Substitutions in a minibinder against bacterial endonuclease III

Target, bacterial endonuclease III: MAKDKKSRLILNRLSKRYPNAASELNFKNSYQLVISAILSAQCTDKMVNRVTPQLFRKFPSFSALSKAPLKDIERIITPINYYRTKAKNIKRLSQIVTKELSGRLPKDFEGMVSLPGVGRKTANVVLGELGISKTLPVDTHVFRVARRLGLSSGKRPEDVEEDLKGIFPPSQWRKVHHSFILHGRYLCKAKNPKCGDCPLTDLCPNGTPKNGTPKN

Starting binder, 65 residues: MLKEYLEDTAPEMLEYMYEEAEKFLNKEISDKDYLDYIGLIGLDDDSLKYYKKEVEKELEEYKKQ

The two are predicted to dock like this:
């Protein structure tokens, strides 16, 4: 099957299975988004979502978080991996945004990575979610799904990202990103993938066909 | 903690992640570049020492497999 026809079928089927594919981090605005993204480094979305309701209720804005005692932030986010560093970073970020950026996040990559706690991955996640830039971040789920489907043979996340960007037009990158994450997280798991329930079995080099009578 | 996160990681990506971790421990890449790769920007010296010990444990365990 031609590569571009296969990729269109994959995205169409995943879009039907996950019609509302979106980030599973809980956020209501750009403030909550960037803070949640920083907390999610080396941490599950589930754990981040467990702490952020209290965090955002107590500190509902960059201005509020900038004034928060560091220990109050730490106490709320204690379950988060590396919470002491992350608490310091989100407080410092909030101070910069409030005092130097008029309460608004930068709209470009260079501005975003200049913020405390924001590296390359976090900047791309935030800019992509806000619709400011077309990005296709590759996490462990996207990496696994793309390789298993034969869309990439890249060994590094950056290679897989470049391959996927060459296959899908920029208008589809957000949908590819989120639908591949959900597919990898819930069906095409690292261990014991649910190939029997997979809508992509006929398109997947690693798919296990359902048991059935051979046509011949 | 880090182990729990990595258990959901694809085997193909685990090989790459541990190769980068080994370069980090061997000083073949800078602390700044590695920490940016994993998203842990701004670790102070004590946190970095603790993180390096955790990475050493995870890498040793991975190599036993």
């Amino acid at each position: 099957m031609a590569k571009d026809k296969k990729s269109r079928l994959i995205l169409n089927r995943l879009s039907k299975r996950y019609p509302n594919a979106a980030s599973e981090l809980n956020f209501k605005n750009s403030y909550q988004l960037v803070i949640s993204a920083i907390l999610s480094a080396q941490c599950t979305d589930k754990m981040v979502n467990r702490v952020t309701p209290q965090l955002f209720r107590k500190f509902p804005s960059f201005s509020a978080l900038s004034k928060a005692p560091l220990k109050d932030i730490e106490r709320i986010i204690t379950p988060i991996n590396y919470y002491r560093t992350k608490a310091k970073n989100i407080k410092r970020l909030s101070q910069i945004v409030t005092k130097e950026l008029s309460g608004r996040l930068p709209k470009d990559f260079e501005g975003m990575v200049s913020l405390p706690g924001v590296g390359r991955k976090t900047a791309n996640v935030v800019l992509g979610e806000l619709g400011i830039s077309k990005t296709l971040p590759v996490d462990t789920h996207v990496f696994r799904v793309a390789r298993r489907l034969g869309l990439s043979s890249g060994k590094r996340p950056e290679d897989v990202e470049e391959d996927l960007k060459g296959i899908f037009p920029p208008s589809q990158w957000r949908k590819v990103h989120h639908s591949f994450i959900l597919h990898g997280r819930y069906l095409c798991k690292a261990k014991n993938p649910k190939c029997g329930d997979c809508p992509l079995t006929d398109l997947c080099p690693n798919g296990t066909p359902k048991n059935g009578t051979p046509k011949n | 903690m880090l182990k729990e996160y990595l258990e959901d990681t694809a085997p193909e990506m685990l090989e790459y992640m541990y190769e980068e971790a080994e370069k980090f421990l061997n000083k073949e890449i800078s602390d700044k570049d590695y920490l940016d790769y994993i998203g842990l920007i701004g670790l102070d010296d004590d946190s970095l020492k603790y993180y390096k010990k955790e990475v050493e444990k995870e890498l040793e365990e991975y190599k036993k497999q």

The site spanned several target helices and loops. The binder's first two helices lay near the target's Gln42, Thr140 and Phe143, while its third helix and the following loop met the target's Tyr82 to Asn89 and Gly117 to Arg120. All structures and binding outcomes here were computed, and none was measured. Each design was compared with the template, the leading sequence at that point.

The first design combined D8Y and D36Y. Binder Asp8 had grazed the target's His141, Arg144 and Ala190, while Asp36 had formed a salt bridge and a backbone hydrogen bond with target Arg120. Computed binding went down, and the binder could not be placed reliably. Losing the small polar partner of Arg120 was one possible cause.

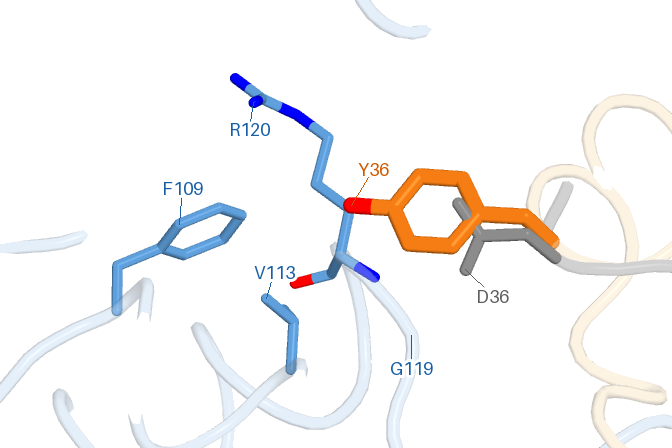
D36Y beside target Gly119 and Arg120, with the old side chain gray, the new one orange and target residues blue. Throughout, dashed lines are the polar contacts of just the one model drawn; only those that persist from model to model count as bonds in the text.

Y37F and I38L came next. Binder Tyr37 had brushed target Lys121, and Ile38 had rested against target Gln42 and hydrogen-bonded to it through the main chain. The modelled interaction held level, so the template stayed. Phe37 found no lasting partner, but Leu38 kept the main-chain bond, which probably depended little on the side chain.

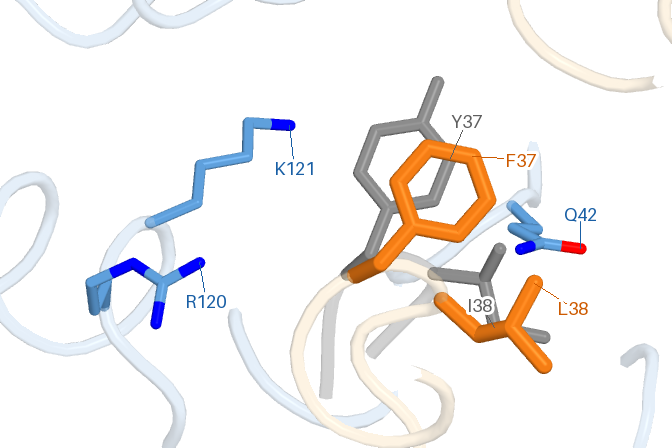
I38L and Y37F with target Gln42, Arg120 and Lys121.

Y5Q and M13H replaced binder Tyr5, which had lain against target Gln42 and Cys43, and Met13, which had covered target Thr140, Phe143 and Pro157. By the model, the design was about as likely to bind as before. Its placement was uncertain, however, so the tie said little about either position, and neither substitution was kept.

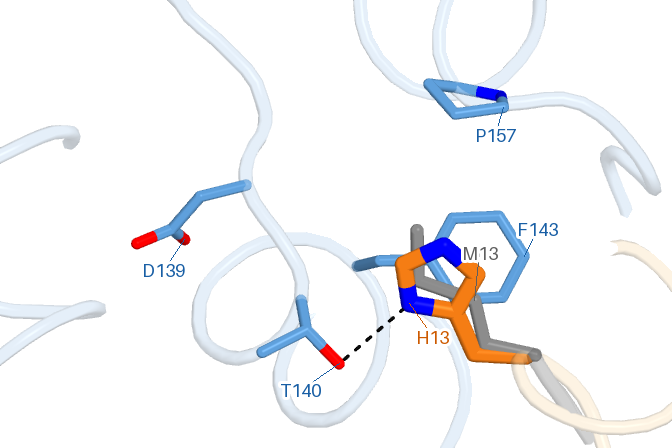
M13H among target Thr140, Phe143 and Pro157.

Y5F and M13Q changed the same two residues, with the same original contacts. The modelled interaction got stronger, and this became the template. Phe5 still leaned on target Gln42, and Gln13 on target Thr140 and Phe143. Binder Glu4 gained a hydrogen bond to target Thr44, and binder Asp8 settled against target His141. The first helix may have seated better, though neither substitution could be credited alone.

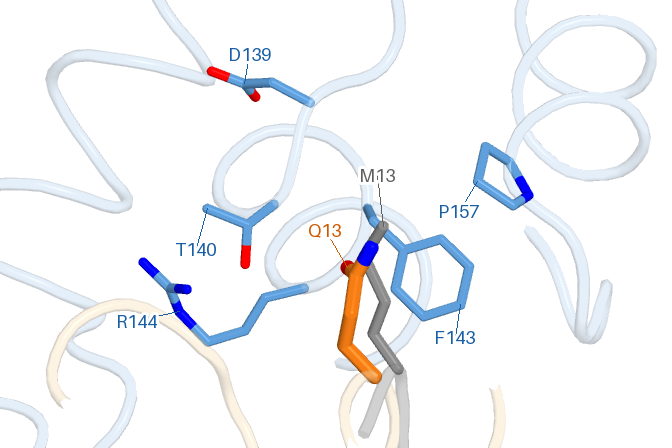
M13Q with target Thr140, Phe143 and Arg144.

F5L and G42D altered binder Phe5, against target Gln42, and the loop residue Gly42, at the edge of target Thr85 and Asn89. Computed binding hardly moved, and the template stood. Leu5 touched target Gln42 and Cys43, and Asp42 hydrogen-bonded to the backbone of target Gly117, while binder Glu4 lost its bond. A nonpolar side chain without a ring seemed adequate at position 5.

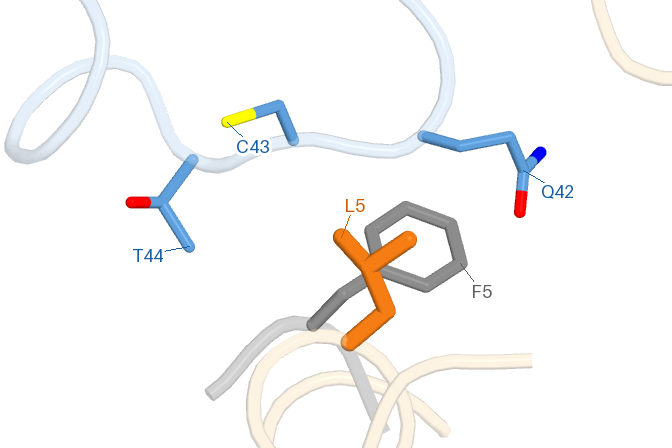
F5L next to target Gln42, Cys43 and Thr44.

D36L and S47L removed binder Asp36, paired with target Arg120, and Ser47, hydrogen-bonded to target Thr85. The model judged this design much less likely to bind and gave no dependable arrangement for it. Leucine side chains cannot form hydrogen bonds, so either loss could have been responsible.

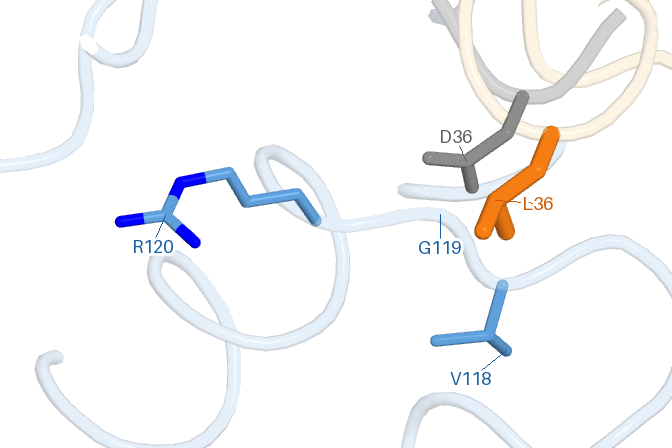
D36L facing target Val118, Gly119 and Arg120.

Another design carried E4Q, Y16H and I38F. Binder Glu4 had bonded to target Thr44, Tyr16 had lain along target Lys155, Arg156 and Pro157, and Ile38 had sat against target Gln42. The modelled interaction got weaker, with no trustworthy placement. The bulkier Phe38 might have crowded its neighbor, but the cause could not be singled out.

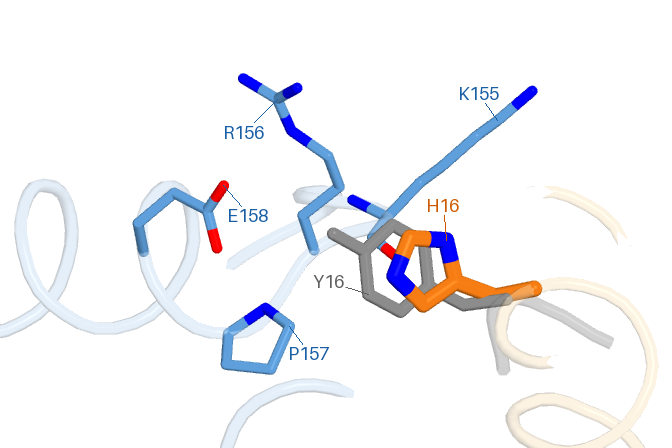
Y16H near target Lys155, Arg156 and Pro157.

L2F and Y16S changed binder Leu2, loosely beside target Gln42 and Asn81, and again Tyr16, along the target's Lys155 to Pro157. Computed binding was essentially unchanged, and the template was retained. Phe2 only skimmed target Tyr82, and Ser16 made no persistent contact. The ring at position 16 was apparently dispensable in this template.

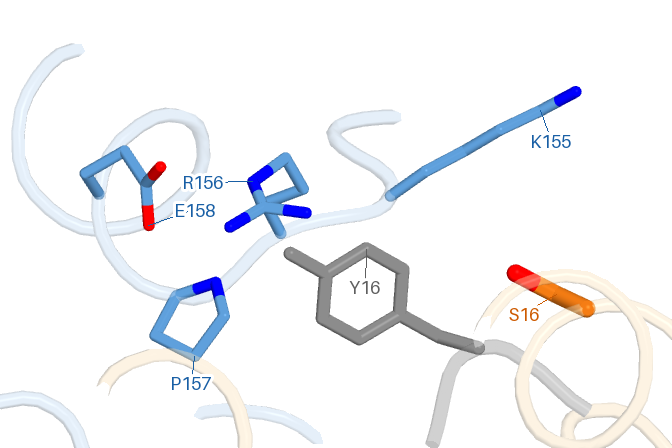
Y16S with target Lys155, Arg156 and Pro157.

L2R and L40V revisited binder Leu2, near target Gln42 and Asn81, and shortened Leu40, which had nestled against target Gln42 and Tyr82. The design was no more or less likely to bind, by the model, and was set aside. Arg2 met target Asn81 and bonded to it through the main chain, whereas Val40 just reached target Thr85. The gain and loss may have cancelled.

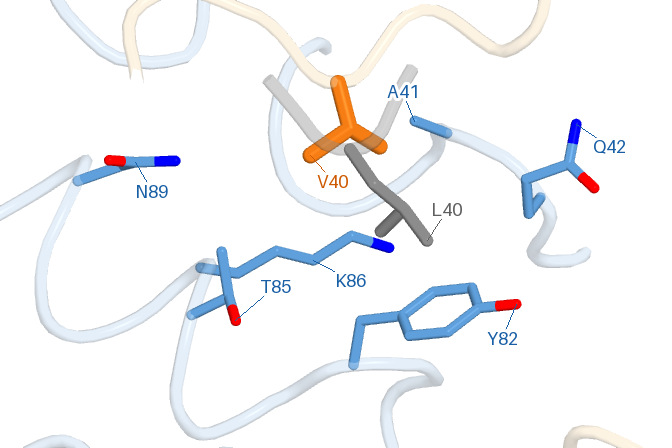
L40V among target Gln42, Tyr82 and Thr85.

E4K, Y37R and I41M were then made together. Binder Glu4 had bonded to target Thr44, Tyr37 had rested on target Pro157, and Ile41 had touched target Gly117 with a main-chain bond to target Asn89. The modelled interaction stayed much the same, leaving the template in place. Lys4 made only slight contact, and Arg37 came close to the like-charged target Arg156. Met41 formed a backbone bond with target Gly117, and binder Asp44 gained a salt bridge to target Arg92, perhaps offsetting those costs.

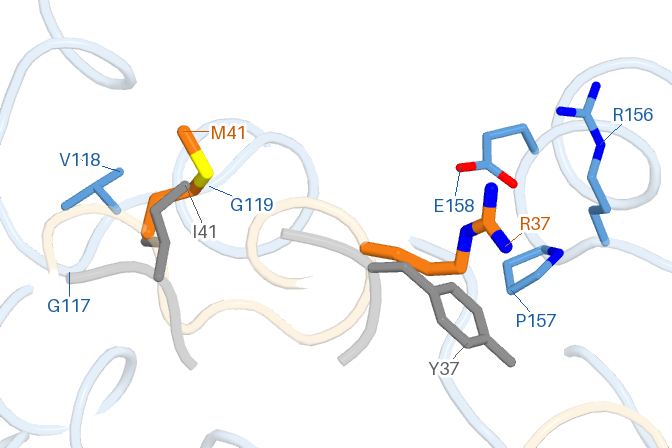
I41M and Y37R with target Gly117, Gly119 and Arg156.

P11I, Y16F and G42E replaced binder Pro11, lightly touching target Ala190, Tyr16, along target Lys155 to Pro157, and Gly42, near target Thr85 and Asn89. Computed binding fell sharply, and the model could not settle on a complex. Since Ser16 and Asp42 had each been tolerated, losing the proline's backbone constraint was a plausible but untested explanation.

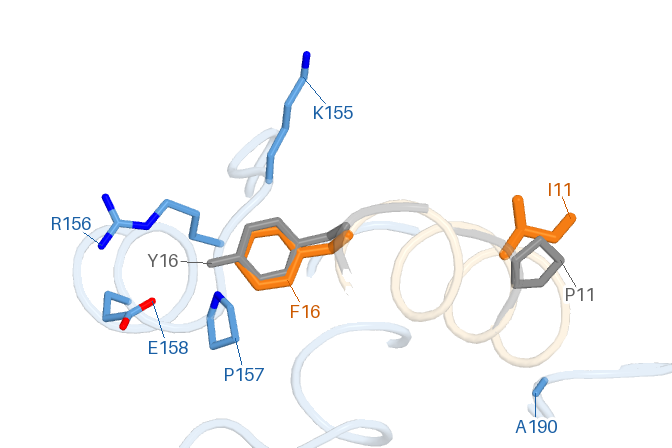
Y16F and P11I, laid onto the template's pose, with target Arg156, Pro157 and Ala190.

M1N, A10S and L43F followed. Binder Met1 had had no stable partner, Ala10 had sat against target Ala190, and Leu43 against target Thr85. The modelled interaction got much stronger, making this the new template. Ser10 and Phe43 kept those partners, while the main chain of Asn1 and Leu2 bonded to target Asn81. Binder Tyr16 now lay on target Phe143 and hydrogen-bonded to target Arg147. The benefit may have come from a broad resettling that no single substitution could be shown to cause.

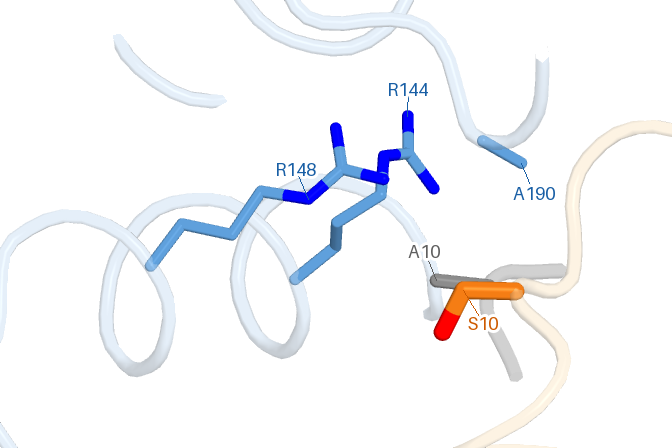
A10S beside target Arg144, Arg148 and Ala190.

T9V and Q13M changed binder Thr9, loosely between target Thr140 and Ala190, and Gln13, which had touched target Phe143 and hydrogen-bonded to the side chain and backbone of target Thr140. Computed binding dropped steeply. Val9 remained peripheral, and Met13 covered target Thr140, Phe143 and Pro157 without hydrogen bonds. Binder Glu12 and Tyr16 also lost their links to target Arg147, suggesting that the glutamine had helped position the second helix.

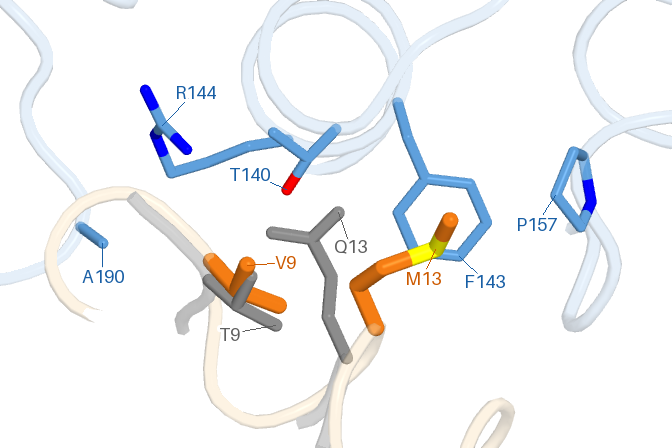
Q13M and T9V with target Thr140, Phe143 and Ala190.

T9V was then paired with D36N. Binder Thr9 had only skirted target Thr140 and Ala190, and in this template Asp36 had bonded to the backbone of target Arg120 without a salt bridge. This design was more likely to bind, by the model, and became the template. Asn36 preserved the bond, Val9 additionally brushed target Lys191, and binder Phe5 reached target Thr140. These small shifts did not clearly explain the gain, but they suggested that position 36 needed no charge. The result also pointed to Q13M as the preceding design's problem.

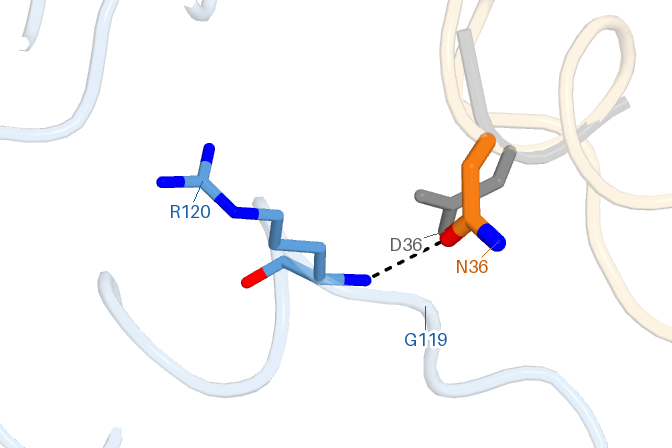
D36N next to target Gly119 and Arg120.

Q13M, M17F and S47D replaced binder Gln13, now bonded to target Arg144 and the backbone of target Thr140, Met17, which had no regular contact, and Ser47, marginally near target Thr85. The modelled interaction became far weaker, and the template stayed. Phe17 grazed target Gln42 and Asp47 bonded to target Thr85, but Met13 again offered packing without hydrogen bonds. Its presence in both steep declines made it the likeliest cause.

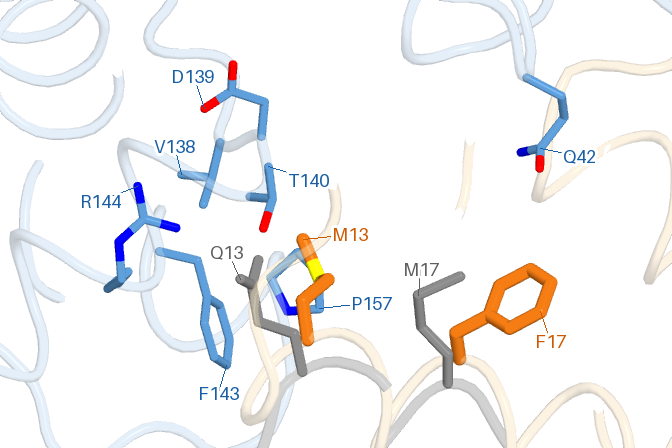
Q13M and M17F with target Gln42, Thr140, Phe143 and Arg144.

The best design carried M1N, Y5F, T9V, A10S, M13Q, D36N and L43F. It was far more likely to bind than the start, by the model, and its interface was predicted with confidence.

Final binder: NLKEFLEDVSPEQLEYMYEEAEKFLNKEISDKDYLNYIGLIGFDDDSLKYYKKEVEKELEEYKKQ

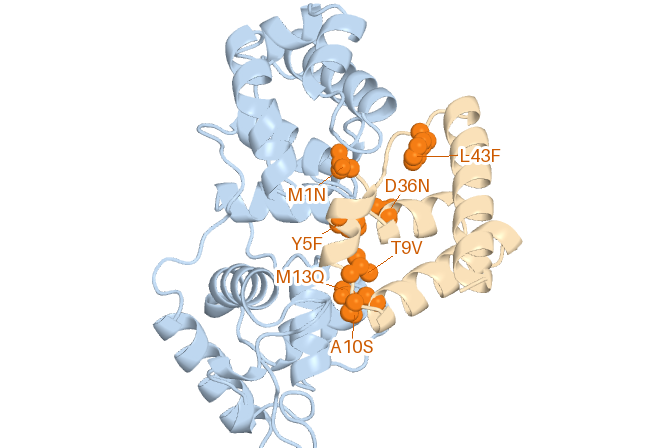
The final complex, with the target pale blue, the binder pale orange and side chains that differ from the start as orange spheres.

For this target, the predictions favored glutamine at binder position 13, able both to lie against target Phe143 and to hydrogen-bond with target Thr140 and Arg144. They also favored a small polar residue at position 36, bonding to the backbone of target Arg120. Nonpolar binder side chains carried much of the remaining interface: Phe5 and Leu40 around target Gln42, Ile41 on the target's Gly117 loop, and Phe43 on target Thr85. The binder's N-terminal backbone engaged target Asn81, its Tyr16 met target Phe143 and Arg147, and its acidic Glu12, Glu20, Asp33 and Asp44 paired with target Arg147, Arg156 and Lys88. The predictions argued against returning methionine to position 13 and, less firmly because other substitutions came along, against bulky residues at position 36 or replacing binder Pro11.